# Mutating a minibinder against AcrR

The target is the DNA-binding transcriptional repressor AcrR from Paracoccaceae.

Target sequence: MRADALRNRNAVLDAAARIYSERGFDVAMADIAAEAGVGRTTLLRNFPSRMELASALFERAMEQIRSLATAQKGEPGDLEELLDLKLSFYIENGGLAEAVQKESGESDGFRADRCEVARILLAAARPSIETGLLRKDLTLEVFLILQQAIAGAMRTGGDRSERSERARIVRSLLLDGLRRRA

Starting binder sequence: SKEEKEEAIFKQMDKLEEIKKQLVAELNALPDDEANAAAKKELREMIRQVEKQLKEKAKELEAV

Co-folded model of the target and the binder:
Amino acid sequence: MRADALRNRNAVLDAAARIYSERGFDVAMADIAAEAGVGRTTLLRNFPSRMELASALFERAMEQIRSLATAQKGEPGDLEELLDLKLSFYIENGGLAEAVQKESGESDGFRADRCEVARILLAAARPSIETGLLRKDLTLEVFLILQQAIAGAMRTGGDRSERSERARIVRSLLLDGLRRRA
Amino acid sequence: SKEEKEEAIFKQMDKLEEIKKQLVAELNALPDDEANAAAKKELREMIRQVEKQLKEKAKELEAV
Repeated sequence: MRADALRNRNAVLDAAARIYSERGFDVAMADIAAEAGVGRTTLLRNFPSRMELASALFERAMEQIRSLATAQKGEPGDLEELLDLKLSFYIENGGLAEAVQKESGESDGFRADRCEVARILLAAARPSIETGLLRKDLTLEVFLILQQAIAGAMRTGGDRSERSERARIVRSLLLDGLRRRA
Repeated sequence: SKEEKEEAIFKQMDKLEEIKKQLVAELNALPDDEANAAAKKELREMIRQVEKQLKEKAKELEAV
């Protein structure tokens, strides 16, 4: 991919993230092009549809999770960092994952991504499970369910401020529930 | 002209996006039950076909 093409693609993704954070997924592609400072031909060559653009944003978010996980060293705060990153996606991209699933149906890709995140979360939790900071009964299935709980809590619409407050509450309840109490 | 050809393709792609928006709305209006499973499957296939047409139009746009 040429440097000019890569810069245009990233500018479009950045513009889309800004608009989706404020206005949700139901935004005309022409508005995305204007926000990104690119012509419609340039936009549509890179992203033929709103679905293609949304999928690229989702994949970029998955790579952020993978990169964070790769850098982690088994510290007690590792799980919290990953949960914060996942919650920030819902704050910044208001309903994007739900919109993509509605238009395409549930895909093998989305299911595989959820499984990968569950494995990443469990790996980040494992040192604290072993030392007793976290509950002993945390399994892959627990982290699959945890992701469903986050998605359910964040499914309701609302502006960015409302999503941030909801994420704060969910974060608190989940971390309290994951910690070993006695 | 190149500009006229591009504008015609833009209009076609805008119409396809509007059609897809309507199909998604119809899909979301149907209950998630056995009685509606076949209708929802047909709507998802129609949405898939519109998405395919959008990709084809983007290729036409590249050729202009």

All structures and binding outcomes here are computational predictions, and none has been measured.

1. Would F10L/V24A make the binder better? Result: Probably not; it looks far worse. Both mutations shrink side chains on the binder's first helix, where F10 lies against target R40, T41 and L44, and V24 meets target E103. The variant has no reliable predicted placement on the target. Trimming two contacts at once may cost too much packing, but neither mutation can be blamed individually.

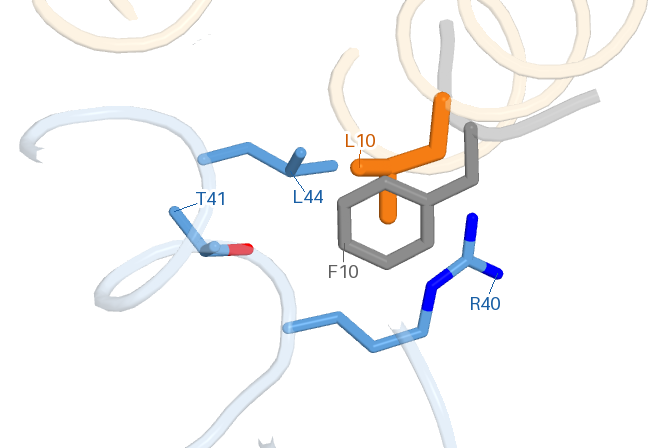
Binder mutation F10L beside target R40, T41 and L44, with the old side chain in gray, the new one in orange and target residues in blue. Here and below, any dashes link polar atoms that lie close in one sampled model; the text counts only contacts that most of the models share.

2. With E6H/F10L/D14E/R48Y, would the binder hold the target more firmly? Result: No, it is predicted to hold far less firmly. In the starting binder, E6 hydrogen-bonds to target T41, D14 forms a salt bridge with target R40, and F10 touches both, while R48 has no stable partner. Three mutations thus fall on one small patch, which may be why no convincing complex emerges.

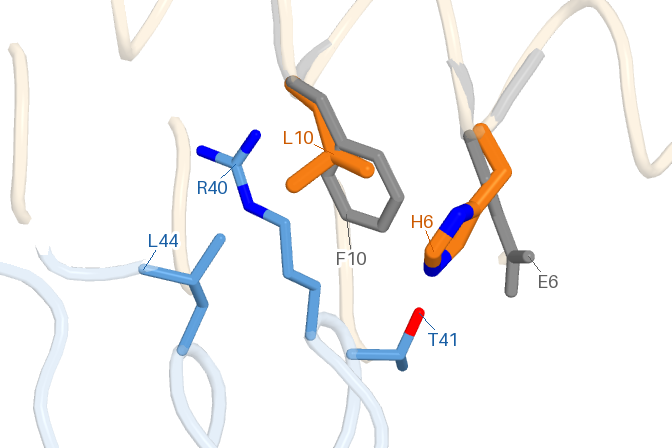
F10L and E6H near target R40, T41 and L44, with the variant overlaid on the earlier design's pose.

3. What is the expected affinity change for E6K/L54M? Result: A large decrease. E6K reverses the charge of the residue that hydrogen-bonds to target T41, and L54M puts a more flexible side chain where the binder's second helix rests on target S49. Lysine might be unwelcome near target R40 and R45, but the variant's position is too uncertain to confirm that.

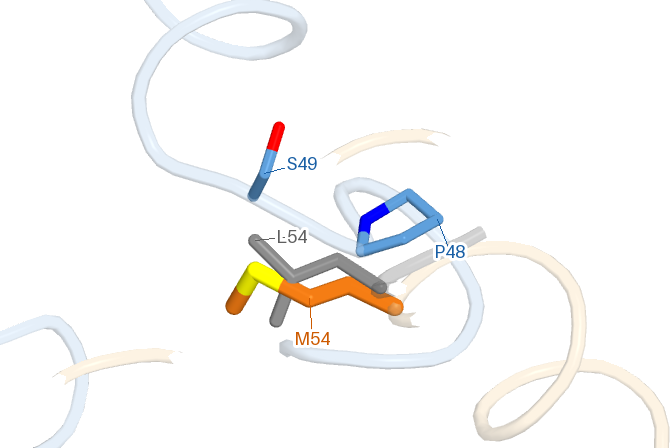
L54M beside target P48 and S49.

4. In the computational model, does L54W/E62S tighten or loosen the complex? Result: It loosens it greatly. A bulky tryptophan replaces the leucine against target S49, while a short serine replaces the glutamate lying along target R45. Crowding at the first site and lost reach at the second are both plausible, though there is no trustworthy bound structure to separate them.

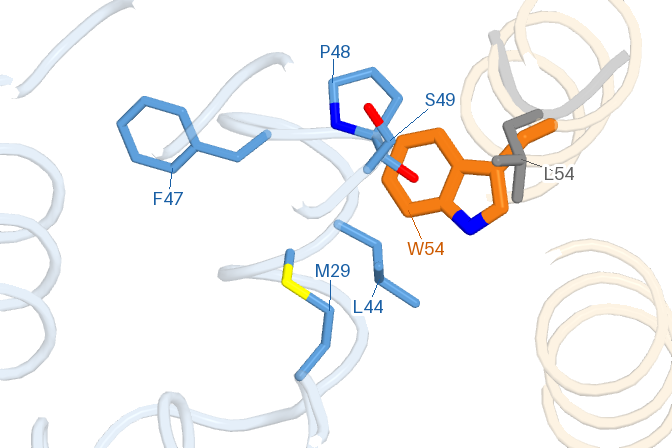
L54W among target M29, L44, F47, P48 and S49, with the variant superimposed on the earlier design's pose.

5. How would E6K/L54I/K55R/E62D change the binder's engagement with the target? Result: It sharply weakens predicted engagement. All four original residues touch the target: E6 at T41, L54 at S49, K55 at P48 and E52, and E62 at R45. The variant finds no clear docking position. E6K has now appeared in two poor variants, but the more conservative swaps also alter shape or reach, so the cause stays open.

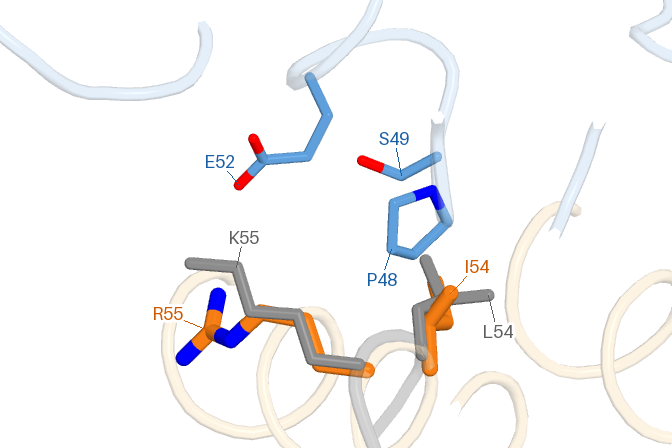
K55R and L54I near target P48, S49 and E52, with the variant placed on the earlier design's pose.

6. If K55A were the only difference from the best design so far, would binding remain the same? Result: No, it is predicted to fall steeply. Binder K55 lies against target P48 and E52 and forms a salt bridge with the latter. Alanine has neither lysine's long hydrocarbon stem nor its charge, and the binder can no longer be placed reliably. This single mutation suggests that position 55 is an anchor.

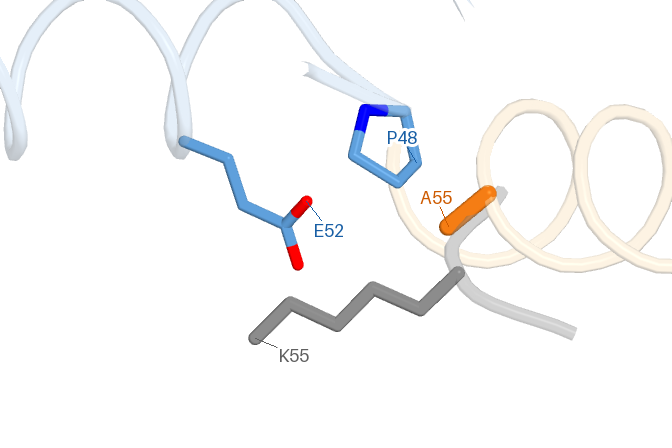
K55A beside target P48 and E52.

7. Would F10I improve the binder? Result: Probably not; it looks about the same. Isoleucine keeps the packing with target T41 and L44 but lets go of R40. Binder E6 and E17 lose their links to target T41 and R50, while binder L27 gains target E103 and binder R44 reaches target K102 and S104. These shifts may cancel out, and an aromatic ring seems dispensable at position 10.

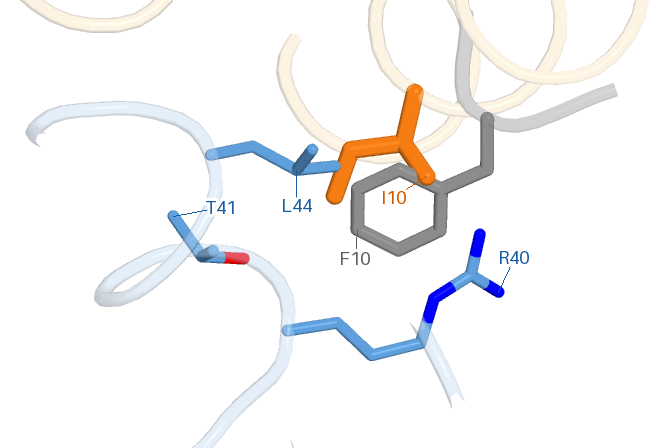
F10I next to target R40, T41 and L44.

8. Would a binder carrying E26Q/N28Y/K41A/L54Q grip the target more firmly? Result: No, the predicted grip is weaker. Binder positions 26 and 41 make no lasting contact before or after, and Y28 touches target K102 as the asparagine did. Q54 adds target P48 to its contact with S49, but binder E6 and E51 lose their hydrogen bonds to target T41 and S49. Those losses may contribute, though they cannot be traced to one mutation.

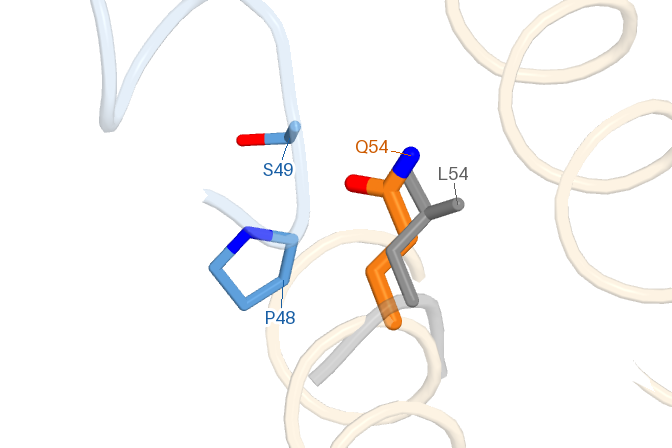
L54Q with target P48 and S49.

9. What affinity change is expected from M13K/K20D? Result: A large drop. M13K puts a charge where methionine sits against the nonpolar target residues L44 and P48. K20D turns the salt-bridge partner of target E103 into a like charge. Either could be damaging, and no dependable bound arrangement is found. The starting sequence remains the best design so far.

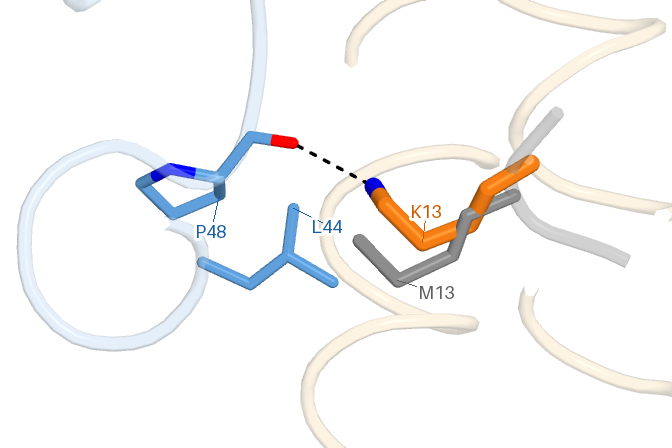
M13K beside target L44 and P48.

10. Does F10L/K20R/M46Q/E51D tighten or loosen the modelled complex? Result: It tightens it, and all four mutations carry forward. Binder L10 now touches only target R40, R20 keeps the salt bridge to target E103 despite approaching the positive target R50, and Q46 stays off the interface. The shorter D51 only grazes target S49 and M51, but escapes the like charge of target E52. Binder R44 gains a hydrogen bond to the backbone of target K102 and packing with E103 and S104. This foothold and the eased repulsion may outweigh the polar contacts lost by binder E6, E17 and K21, though no single mutation can take the credit.

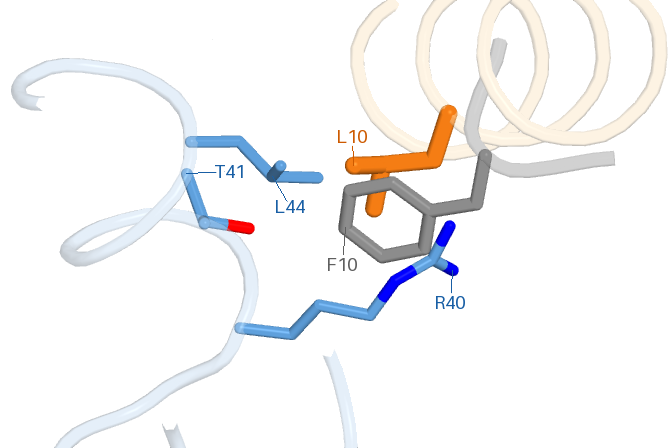
F10L alongside target R40, T41 and L44.

11. How would V24A alter engagement with the target? Result: It strengthens predicted engagement, and the mutation is kept. Valine rests against target E103, whereas alanine hardly reaches it, and binder L27, about one helical turn along, picks up that contact. The smaller side chain may let the helix settle more favorably. V24A was also part of the much poorer first variant, so a losing combination does not rule out its members in another setting.

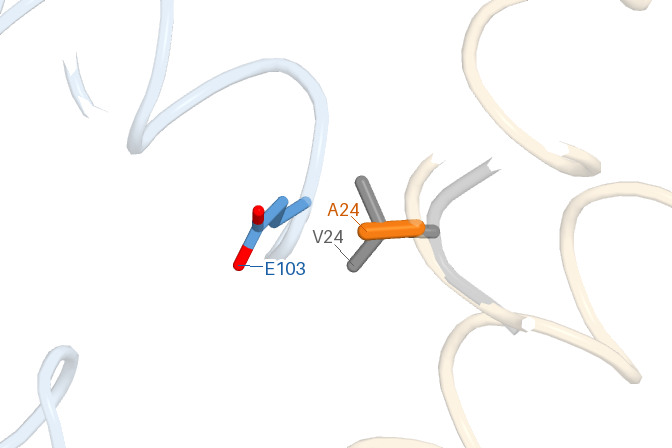
V24A beside target E103.

12. If L10F/K11E/D14N/E62K were the only change to the best design so far, would binding stay the same? Result: No, a large decrease is predicted. Binder F10 regains target T41 and L44, E11 has no stable partner, and K62 lies against target R45, a positive residue like itself. Neutral N14 loses the salt bridge to target R40. Poorer charge matching is a plausible cause, even though binder E7 forms a new bridge to that arginine.

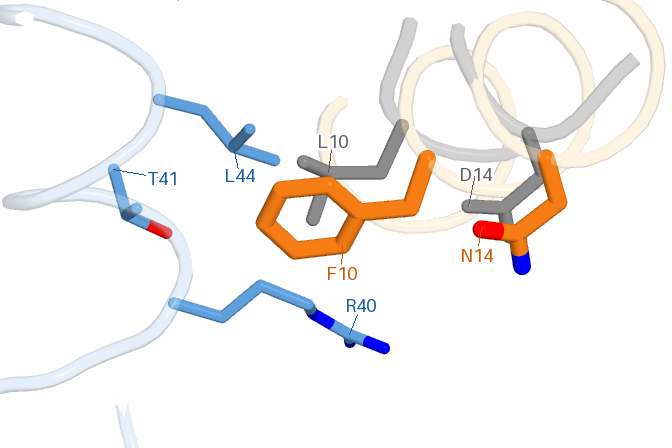
L10F and D14N near target R40, T41 and L44.

13. Would M13Y/N28R make a better binder? Result: Probably, yes, and both mutations carry forward. Tyrosine keeps methionine's contact with target L44, adds M29 and hydrogen-bonds to the backbone of P48. A ring tipped with a hydroxyl seems well suited to this nonpolar patch with a backbone partner at its edge. Binder R28 trades a glancing contact with target K102 for a salt bridge to target D26, and binder E17 gains target A28 and M29, including a backbone hydrogen bond. Together these appear to outweigh the contacts lost by binder E6 and L54, although neither mutation is tested alone.

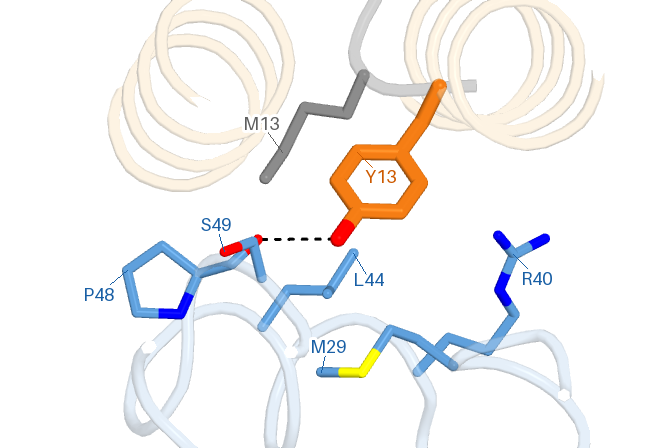
M13Y among target M29, R40, L44, P48 and S49.

14. With L10M/L27R/I47V/D51L, would the binder hold on more firmly? Result: No, far less firmly in the prediction. Binder M10 adds target T41 and L44, V47 reaches target E103, and L51 settles against target M51. However, R27 gives up leucine's packing with target E103, binder Y13 loses target M29, and binder E17 loses target A28 and its hydrogen bond to M29. The added contacts may come at the price of a less well seated first helix.

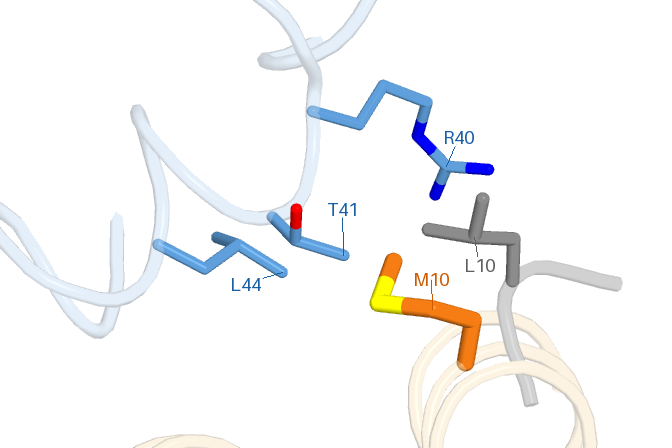
L10M beside target R40, T41 and L44.

15. What is the expected affinity change for L27E? Result: A decrease. Leucine lies against target E103, while glutamate leaves it and only brushes target K102. Binder R44 also loses its packing with target S104 and G105, and new contacts elsewhere apparently do not compensate. Repulsion from target E103 could play a part, but the positive arginine in the previous variant loses the same contact, suggesting that nonpolar packing is what suits this site.

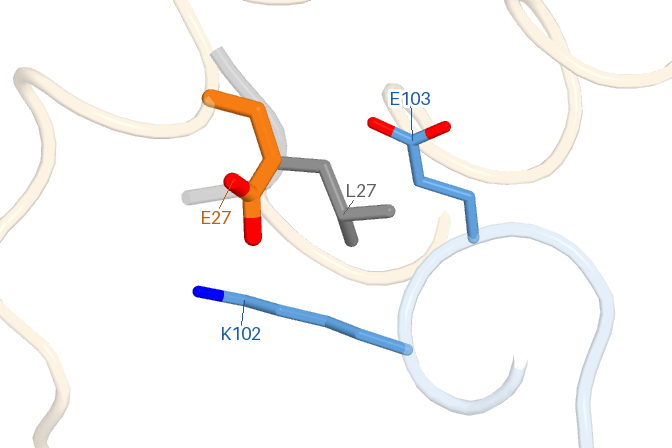
L27E near target K102 and E103.

16. In the model, does R44V/K55R tighten or loosen the complex? Result: Neither; it is essentially unchanged, and the mutations are not kept. Binder V44 loses the hydrogen bond to the backbone of target K102 but still touches E103, S104 and G105, while binder R48 gains a hydrogen bond to the backbone of target S104. R55 preserves lysine's packing with target P48 and its salt bridge to E52. With each role retained or apparently replaced, little change makes sense.

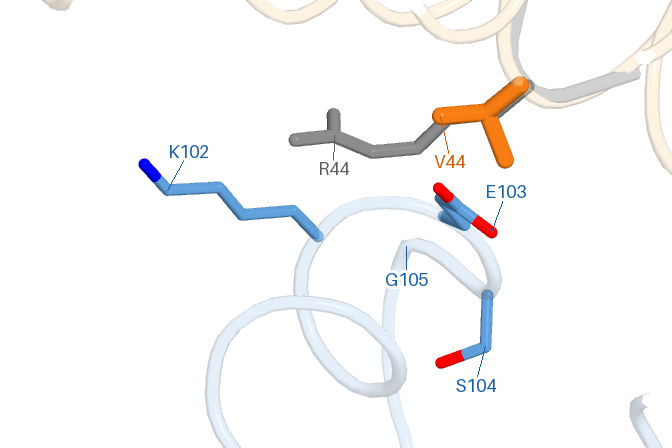
R44V beside target K102, E103, S104 and G105.

The best design overall is variant 13, which carries F10L/M13Y/K20R/V24A/N28R/M46Q/E51D. It is predicted to be far better than the starting binder, and its interface is modelled with confidence.

Final binder sequence: SKEEKEEAILKQYDKLEEIRKQLAAELRALPDDEANAAAKKELREQIRQVDKQLKEKAKELEAV

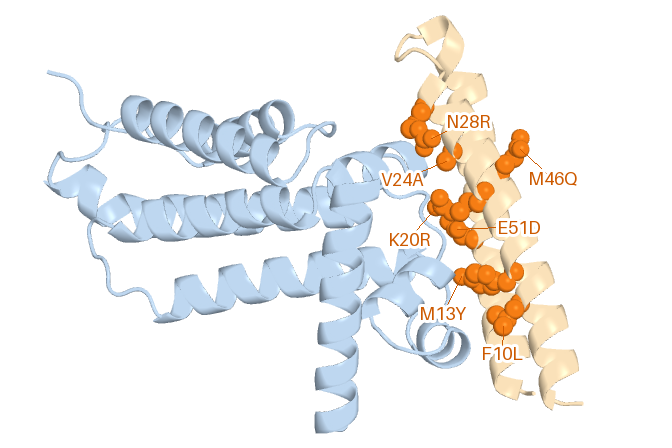
The whole final complex, with the target in pale blue, the binder in pale orange and side chains that differ from the start as orange spheres.

So what does AcrR want from a binder? The predictions favor nonpolar packing surrounded by matched charges. The clearest requirement is a long, positive side chain at binder position 55, against target P48 and E52: lysine serves, arginine appears tolerated, and alanine is very costly. The favored design also pairs binder D14 with target R40, E17 with target R50, R20 with target E103, and R28 with target D26. Between these, binder Y13 covers target M29 and L44 and bonds to the P48 backbone, supported by binder A58 on target P48 and binder L61 on target T41 and L44.

Near target E103, the predictions favor a small alanine at binder position 24, a nonpolar leucine at 27, and a side chain at 44 that can lie along target E103 to G105. Binder position 10 accepts an aliphatic residue in place of a ring. They argue against shortening K55 to alanine or putting glutamate at 27. Less certainly, because the evidence comes from combined mutations, they also disfavor a charge at 13, an acid at 20, lysine at 6, and replacing D14 or L54.